Designing a minibinder against Alba

The target is Alba, a DNA/RNA-binding protein from Candidatus Heimdallarchaeota. The sequence used may represent one domain of it.

Target sequence: MKPKPVSREQSHIIYIGKKPTISYVLVAITIINKNNKCSIQARGRQISKAVDIAEITRRKFLQDNIEVDKVIIGSEELPSDIEGRGPKTVSTIEIILLKQ

The starting binder, 94 residues long: SIRARMIKEFLSNMADYLKKDAGGRVDVFVSVKQKSDDTWDAKVTVIIFKGGKEKTKTYTARIKVPPSAPNDVLSIKLVDFVLKIADDVFAELQ

Predicted complex (target, then binder):
Amino acid sequence: MKPKPVSREQSHIIYIGKKPTISYVLVAITIINKNNKCSIQARGRQISKAVDIAEITRRKFLQDNIEVDKVIIGSEELPSDIEGRGPKTVSTIEIILLKQ
Amino acid sequence: SIRARMIKEFLSNMADYLKKDAGGRVDVFVSVKQKSDDTWDAKVTVIIFKGGKEKTKTYTARIKVPPSAPNDVLSIKLVDFVLKIADDVFAELQ
Repeated sequence: MKPKPVSREQSHIIYIGKKPTISYVLVAITIINKNNKCSIQARGRQISKAVDIAEITRRKFLQDNIEVDKVIIGSEELPSDIEGRGPKTVSTIEIILLKQ
Repeated sequence: SIRARMIKEFLSNMADYLKKDAGGRVDVFVSVKQKSDDTWDAKVTVIIFKGGKEKTKTYTARIKVPPSAPNDVLSIKLVDFVLKIADDVFAELQ
């Protein structure tokens, strides 16, 4: 998953990809310090990693009063990696953290 | 001091997650020394194990945060320091 350019309306969103877990945790802390909230989004096998990142961010670093606001689950259809196959359905998650 | 402990805990937690994310291919050592009421010297030493060889990298920062400044200022400085370390270490492992 490629990082998106930061805009005002999306400056609080992190798309979880291949980077190390600690890198996403540090970015989440930075976003929360600036915006008082962070949206952590992931698909498929990255969902477990997104949950890990959210919990580490909430529990382990300098910040008091960070709570999970919402967990939103869903699904998406993505093109198959294999030529000639139809789209596949993958699960999605969005975890919203708020600084109280 | 409270802030010395906060800095040490932050960096020690970073070290644990860095080692975990690297799959045991690094060891990480953290040293924090308070220089004054508002200044700490942080040193992070990373030993990287790749291809049967080891390489040692040392990262230092002087952290200065006035006592009246909120802990958000401290957090920003620590995050910036650790992000640089993490990026450099994982580039080395690739």

The site on Alba is largely helical. It includes nonpolar P20, I22, L26, I29, F61 and L62, alongside polar T21, S23, N33, K60, Q63 and K99. The binder faces it with two helices. All structures and outcomes here are computed rather than measured, with each effect reflecting how a predicted interface scores. Each candidate is made from the running best, initially the starting binder, and compared with it. Residues belong to the binder unless assigned to Alba or the target.

1. What do S12K in helix 1 and P66A in a loop do? Predicted binding is essentially unchanged. Neither position keeps a steady contact with Alba before or after, which probably explains why the added charge and the missing proline matter so little. The starting binder remains the running best.

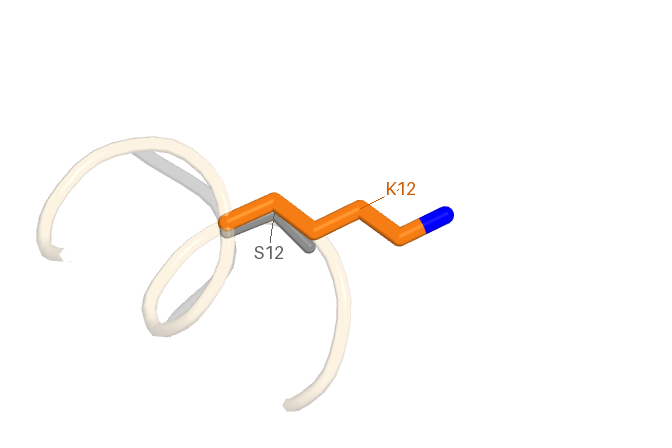
S12K, with no target residue near enough to draw; close-ups show old side chains in gray, new ones in orange and target residues in blue. Each close-up shows one of several predicted models, with close polar atoms joined by dashes; the text counts only contacts that most of the models share.

2. How does F10Y in helix 1 fare with L74Y and L83I in helix 2? Predicted affinity is lower. Beforehand, F10 rests against target L26, F61 and L62, L74 grazes target L62, and L83 meets target S23 and L26. The candidate cannot be placed reliably. A hydroxyl may be unwelcome among those nonpolar side chains, but no change is tested separately.

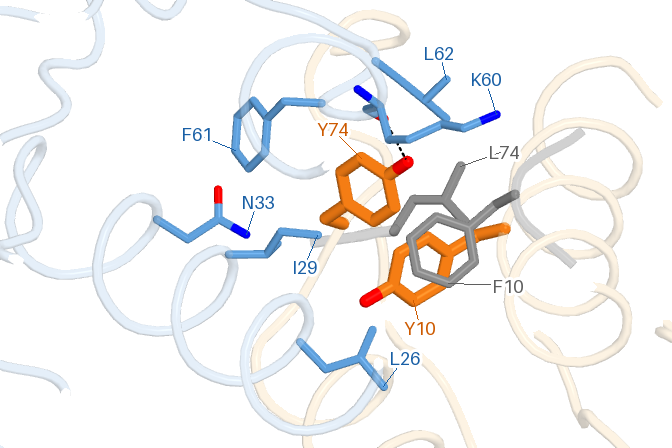
F10Y and L74Y with target L26, I29, N33, K60, F61 and L62.

3. What about N13D in helix 1, with A86H and D87S in helix 2? The result is a predicted loss. The original contacts are faint: N13 with target K60, A86 with target I22 and S23, and D87 with target S23. Histidine might crowd a spot that accommodates alanine, but without a dependable model of the complex the cause stays open.

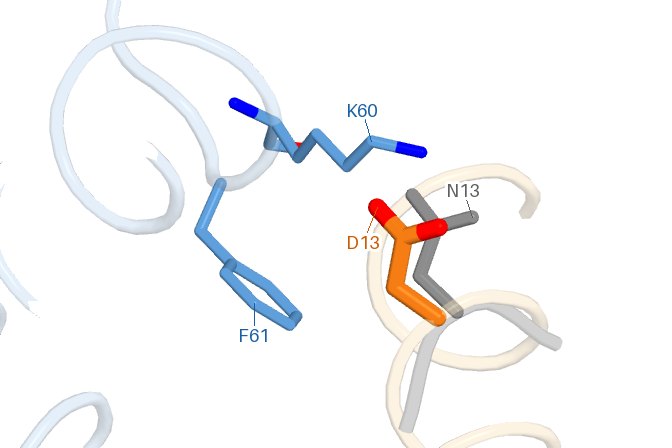
N13D with target K60 and F61.

4. What happens with Y17Q alone, in helix 1? Predicted affinity is much higher. Tyrosine lies against target I22 and I56, whereas glutamine keeps only the first, and S75 also leaves target L62. These losses do not explain the gain, though a slimmer, more flexible side chain may let the helix settle better. Y17Q is carried forward.

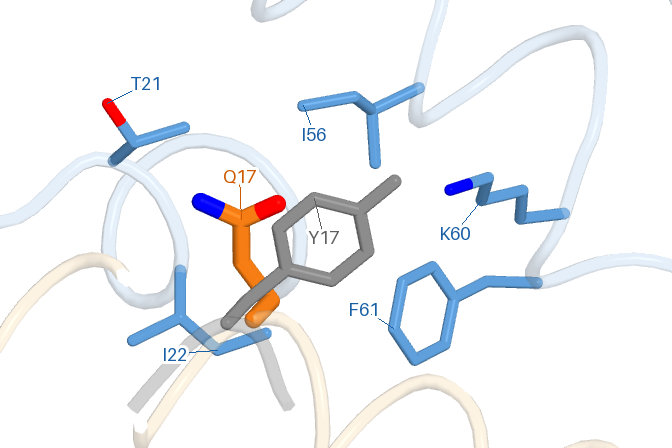
Y17Q with target T21, I22, I56, K60 and F61.

5. Does D21E in helix 1 make a difference? The modelled interface deteriorates sharply. Both acids touch target P20 and T21 and hydrogen-bond to the backbone of target T21 and I22, but M14 now loses target F61. Keeping those bonds with a side chain one carbon longer may displace the helix.

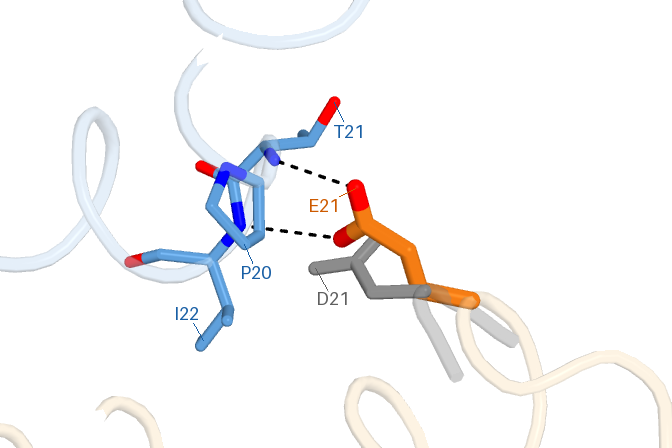
D21E with target P20, T21 and I22.

6. What comes of F10H, N13A and D21M, all in helix 1? Predicted binding is greatly reduced, and the binder's placement is uncertain. In the running best, F10 and N13 touch target F61, N13 bonds to the backbone of target K60, and D21 to that of target T21 and I22. Alanine and methionine cannot replace those bonds, and histidine is more polar than phenylalanine, so any of the three could contribute.

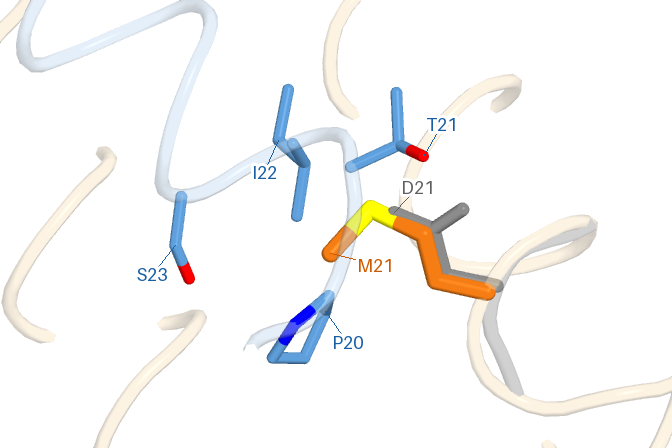
D21M, overlaid on the earlier design's pose, with target P20, T21, I22 and S23.

7. How do F10L in helix 1 and V79I in helix 2 perform together? The candidate is far inferior by the score. L10 still meets target F61, and I79 still meets target L26 and I29. M14 gains target I22 and L83 gains target S23, while S75 loses its hydrogen bond to target N33. Both changes preserve nonpolar character, so shape is the likelier problem.

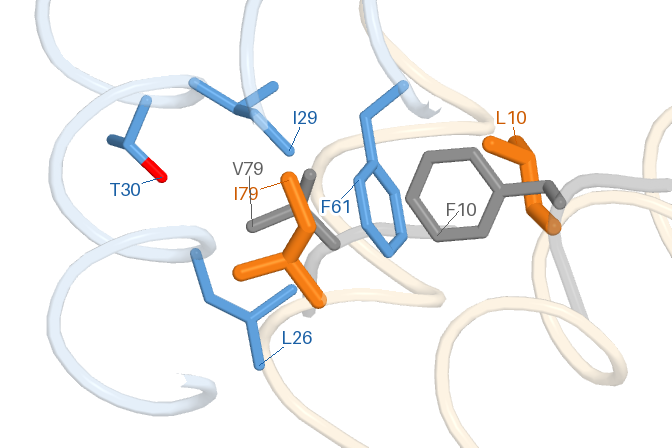
V79I and F10L with target L26, I29, T30 and F61.

8. What if V79I comes with M6N in helix 1 and F90M in helix 2? Predicted affinity is lower. Position 6 lets go of target Q63, while I79 keeps its partners and M90 stays on target P20. F10 gains target L26, but M14 leaves target F61, D72 loses its salt bridge to target K99, and S75 its bond to target N33. Such scattered losses suggest a shifted binder.

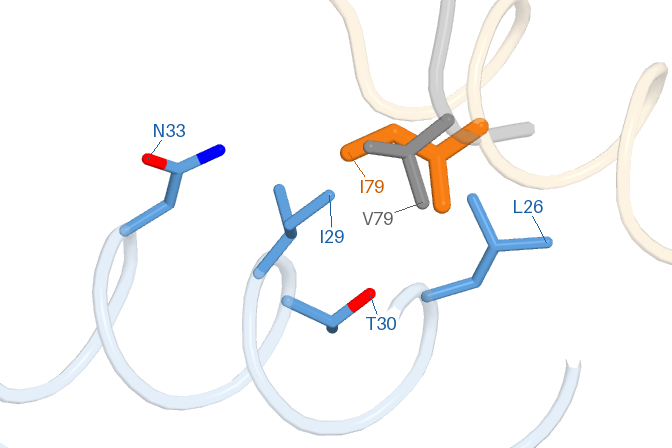
V79I with target L26, I29, T30 and N33.

9. Where does F10M lead when joined by I76T and V79M in helix 2? It leads to a large predicted loss. M10 only grazes target F61, and M14 loses that residue. T76 hydrogen-bonds to target N33, where isoleucine simply packed, and M79 stays on target L26 and I29. Thinner nonpolar packing around Alba's F61 may outweigh the new bond.

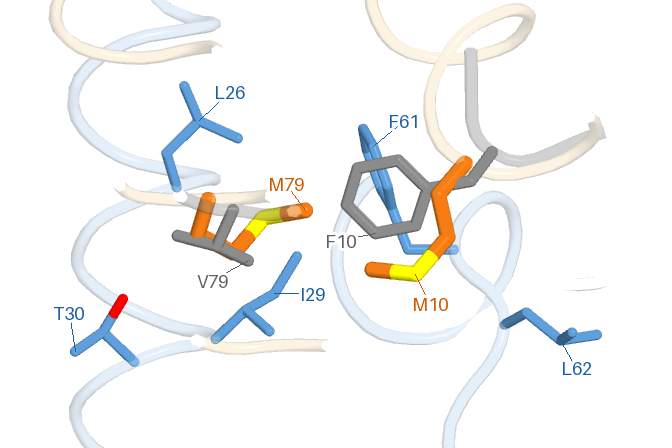
V79M and F10M with target L26, I29, T30, F61 and L62.

10. What is the effect of M6E with the helix 2 changes D72N and S75Y? Predicted binding is about the same. Position 6 leaves target Q63, N72 trades the salt bridge to target K99 for contact with target N33, and Y75 merely brushes that asparagine, to which serine was bonded. F10 gains target I29 as M14 loses target F61. These shifts may offset one another, and none of the changes is kept.

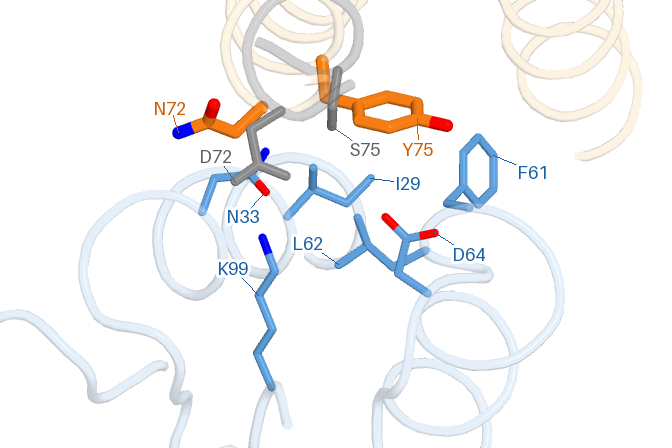
D72N and S75Y with target I29, N33, F61, L62, D64 and K99.

11. What does D72A do by itself? Predicted affinity holds roughly level, so the running best stays. Alanine gives up the salt bridge to target K99 and scarcely reaches target N33. The charge pair seems to add little, as is common when water competes for both partners.

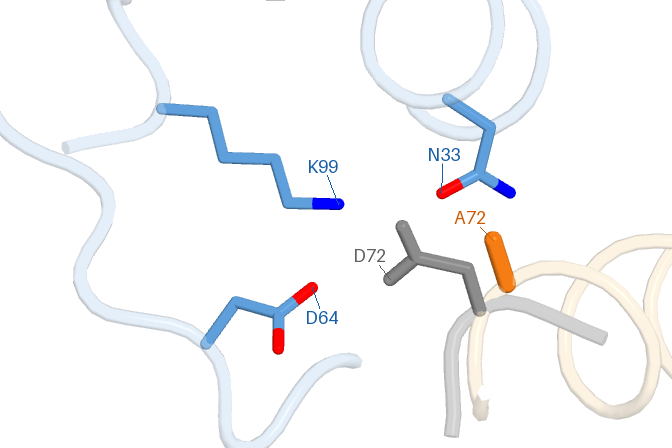
D72A with target N33, D64 and K99.

12. How does the binder respond to F10L, D72R and D87R? The modelled interface deteriorates markedly. L10 retains target F61, R72 replaces the salt bridge with glancing contacts to target N33 and K99, and position 87 loses its light touch on target S23. Arginine near lysine may be repelled, but F10L, shared with candidate 7, is also a suspect.

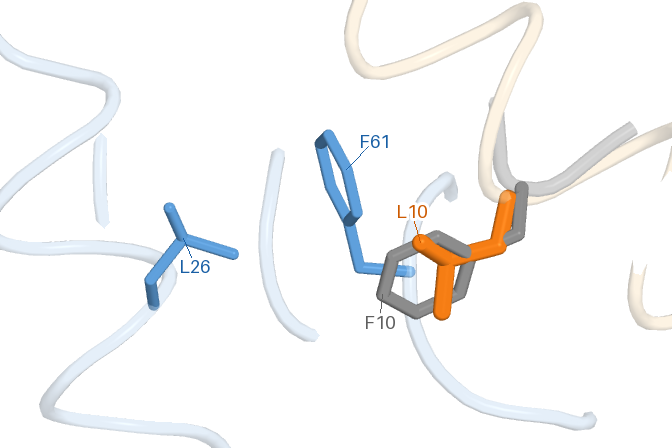
F10L with target L26 and F61.

13. And F10I on its own? Predicted binding is about unchanged, and F10 is retained. Isoleucine keeps target F61, M14 gains target L26, and N13 stops packing against target K60. D72 and S75 exchange their usual partners for hydrogen bonds to target N65 and the backbone of target F61, respectively. An aromatic ring appears dispensable in this setting.

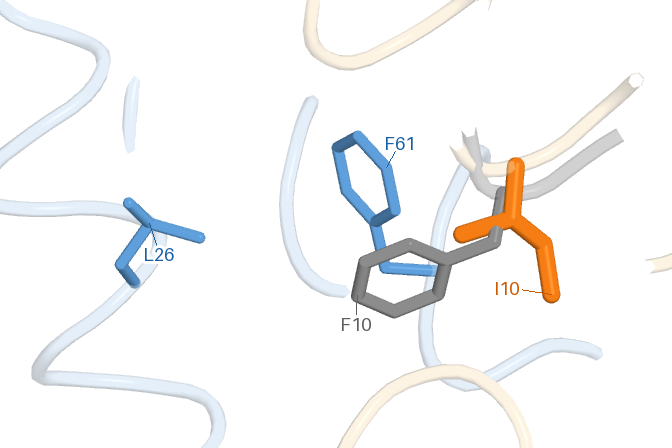
F10I with target L26 and F61.

14. What follows from D72S, S75Y and V79A along helix 2? The modelled interface improves. S72 drops the salt bridge and rests on target N33, Y75 swaps a hydrogen bond for packing against target N33 and L62, and A79 keeps target I29 but not L26. F10 now reaches target L26 and I29, and E9 hydrogen-bonds to target Q63. A smaller residue at 79 may let its neighbours sit closer, although its effect is not isolated. All three changes are carried forward.

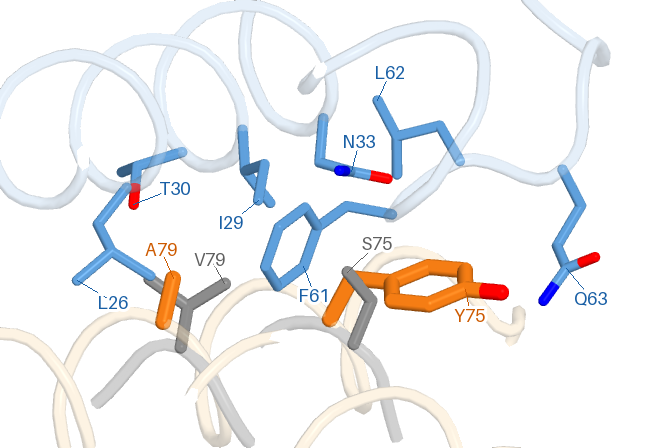
S75Y and V79A with target L26, I29, T30, N33, F61, L62 and Q63.

15. What do E9R and M14F in helix 1 bring? They bring a predicted gain. R9 lies against target Q63 in place of glutamate's hydrogen bond, and position 14 moves from target F61 to target I22 and L26. The ring plausibly covers that nonpolar patch well, but either change could be responsible. Both join the running best.

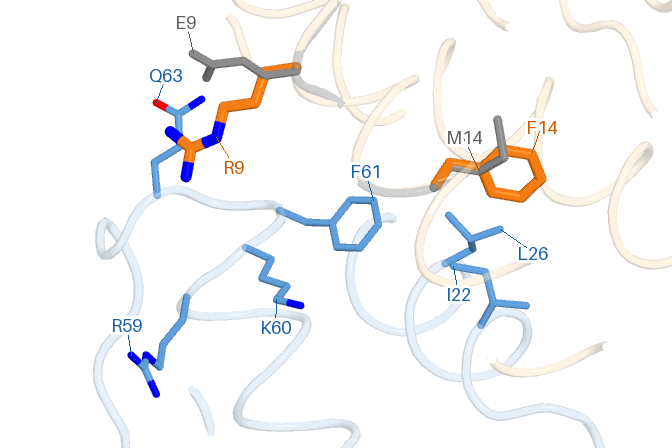
M14F and E9R with target I22, L26, R59, K60, F61 and Q63.

16. How does a candidate with F10I, F14Y and F90L compare? It is far inferior by the score and yields no trustworthy complex. In the running best, F10 covers target L26, I29 and F61, F14 covers target I22 and L26, and F90 covers target P20. Burying a hydroxyl at 14 could be costly, as could removing two rings. F10I was tolerated earlier, but among different neighbours.

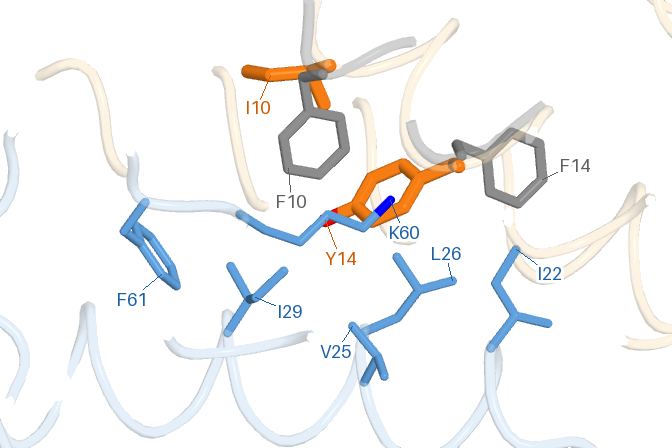
F14Y and F10I with target I22, V25, L26, I29, K60 and F61.

17. What results from L18F in helix 1 with A79L and F90S? Predicted binding is reduced. F18 firms up a faint contact with target I22, and L79 adds target L26 and T30, but S90 loses target P20. Q17 gains target T21, and S72 trades packing on target N33 for a backbone hydrogen bond. Meanwhile F10 leaves target L26 and Y75 leaves target N33. Bulk at 79 may push those rings away, and losing the ring at 90 may also count.

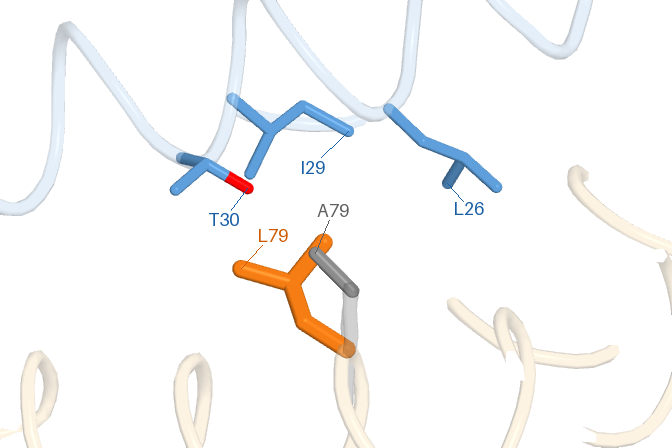
A79L with target L26, I29 and T30.

18. How does R9L fare with V82R in helix 2? Predicted affinity is much lower, with no reliable placement of the binder. Beforehand, R9 touches target Q63 and V82 touches target L26. A long, charged side chain facing that leucine is a plausible cause, though R9L may contribute.

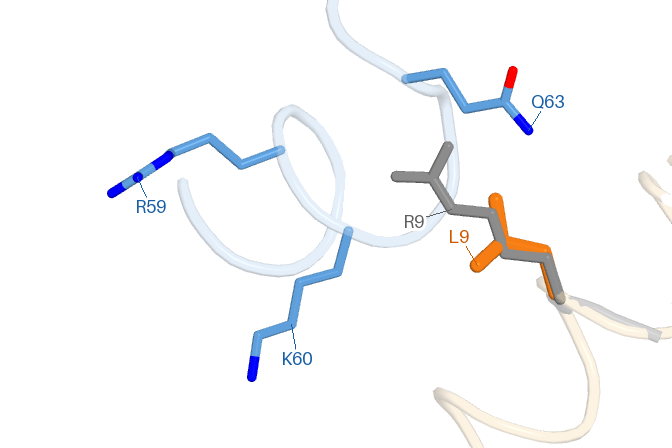
R9L, overlaid on the earlier design's pose, with target R59, K60 and Q63.

The best design overall is candidate 15, which carries E9R, M14F, Y17Q, D72S, S75Y and V79A. Its interface is modelled with confidence, and its predicted affinity is far higher than that of the starting binder.

Final sequence: SIRARMIKRFLSNFADQLKKDAGGRVDVFVSVKQKSDDTWDAKVTVIIFKGGKEKTKTYTARIKVPPSAPNSVLYIKLADFVLKIADDVFAELQ

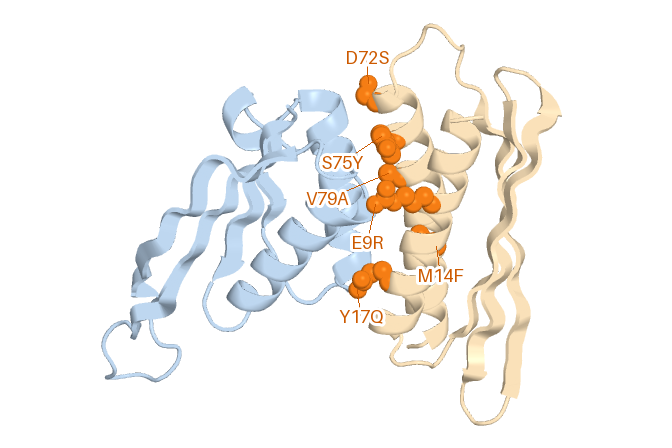
The whole final complex, with the target pale blue, the binder pale orange and side chains that differ from the start as orange spheres.

What, then, does Alba want from a binder? The predictions favor nonpolar cover for target I22, L26, I29 and F61, supplied by F10, F14, A79, V82 and L83. Around this core, F90 covers target P20, Y75 spans target N33 and L62, and I76 meets target N33 and K34. They also favor short polar side chains that bond to Alba's backbone, as N13 and D21 do. The clearest preferences, each tested alone, are glutamine over tyrosine at 17 and aspartate over glutamate at 21, while the salt bridge from 72 appears optional.

The predictions weigh against residues larger than valine at 79, polar rings at 10 or 14, leucine or methionine at 10, arginine at 82 and replacement of F90. These cautions are less certain, because each comes from candidates with several changes at once.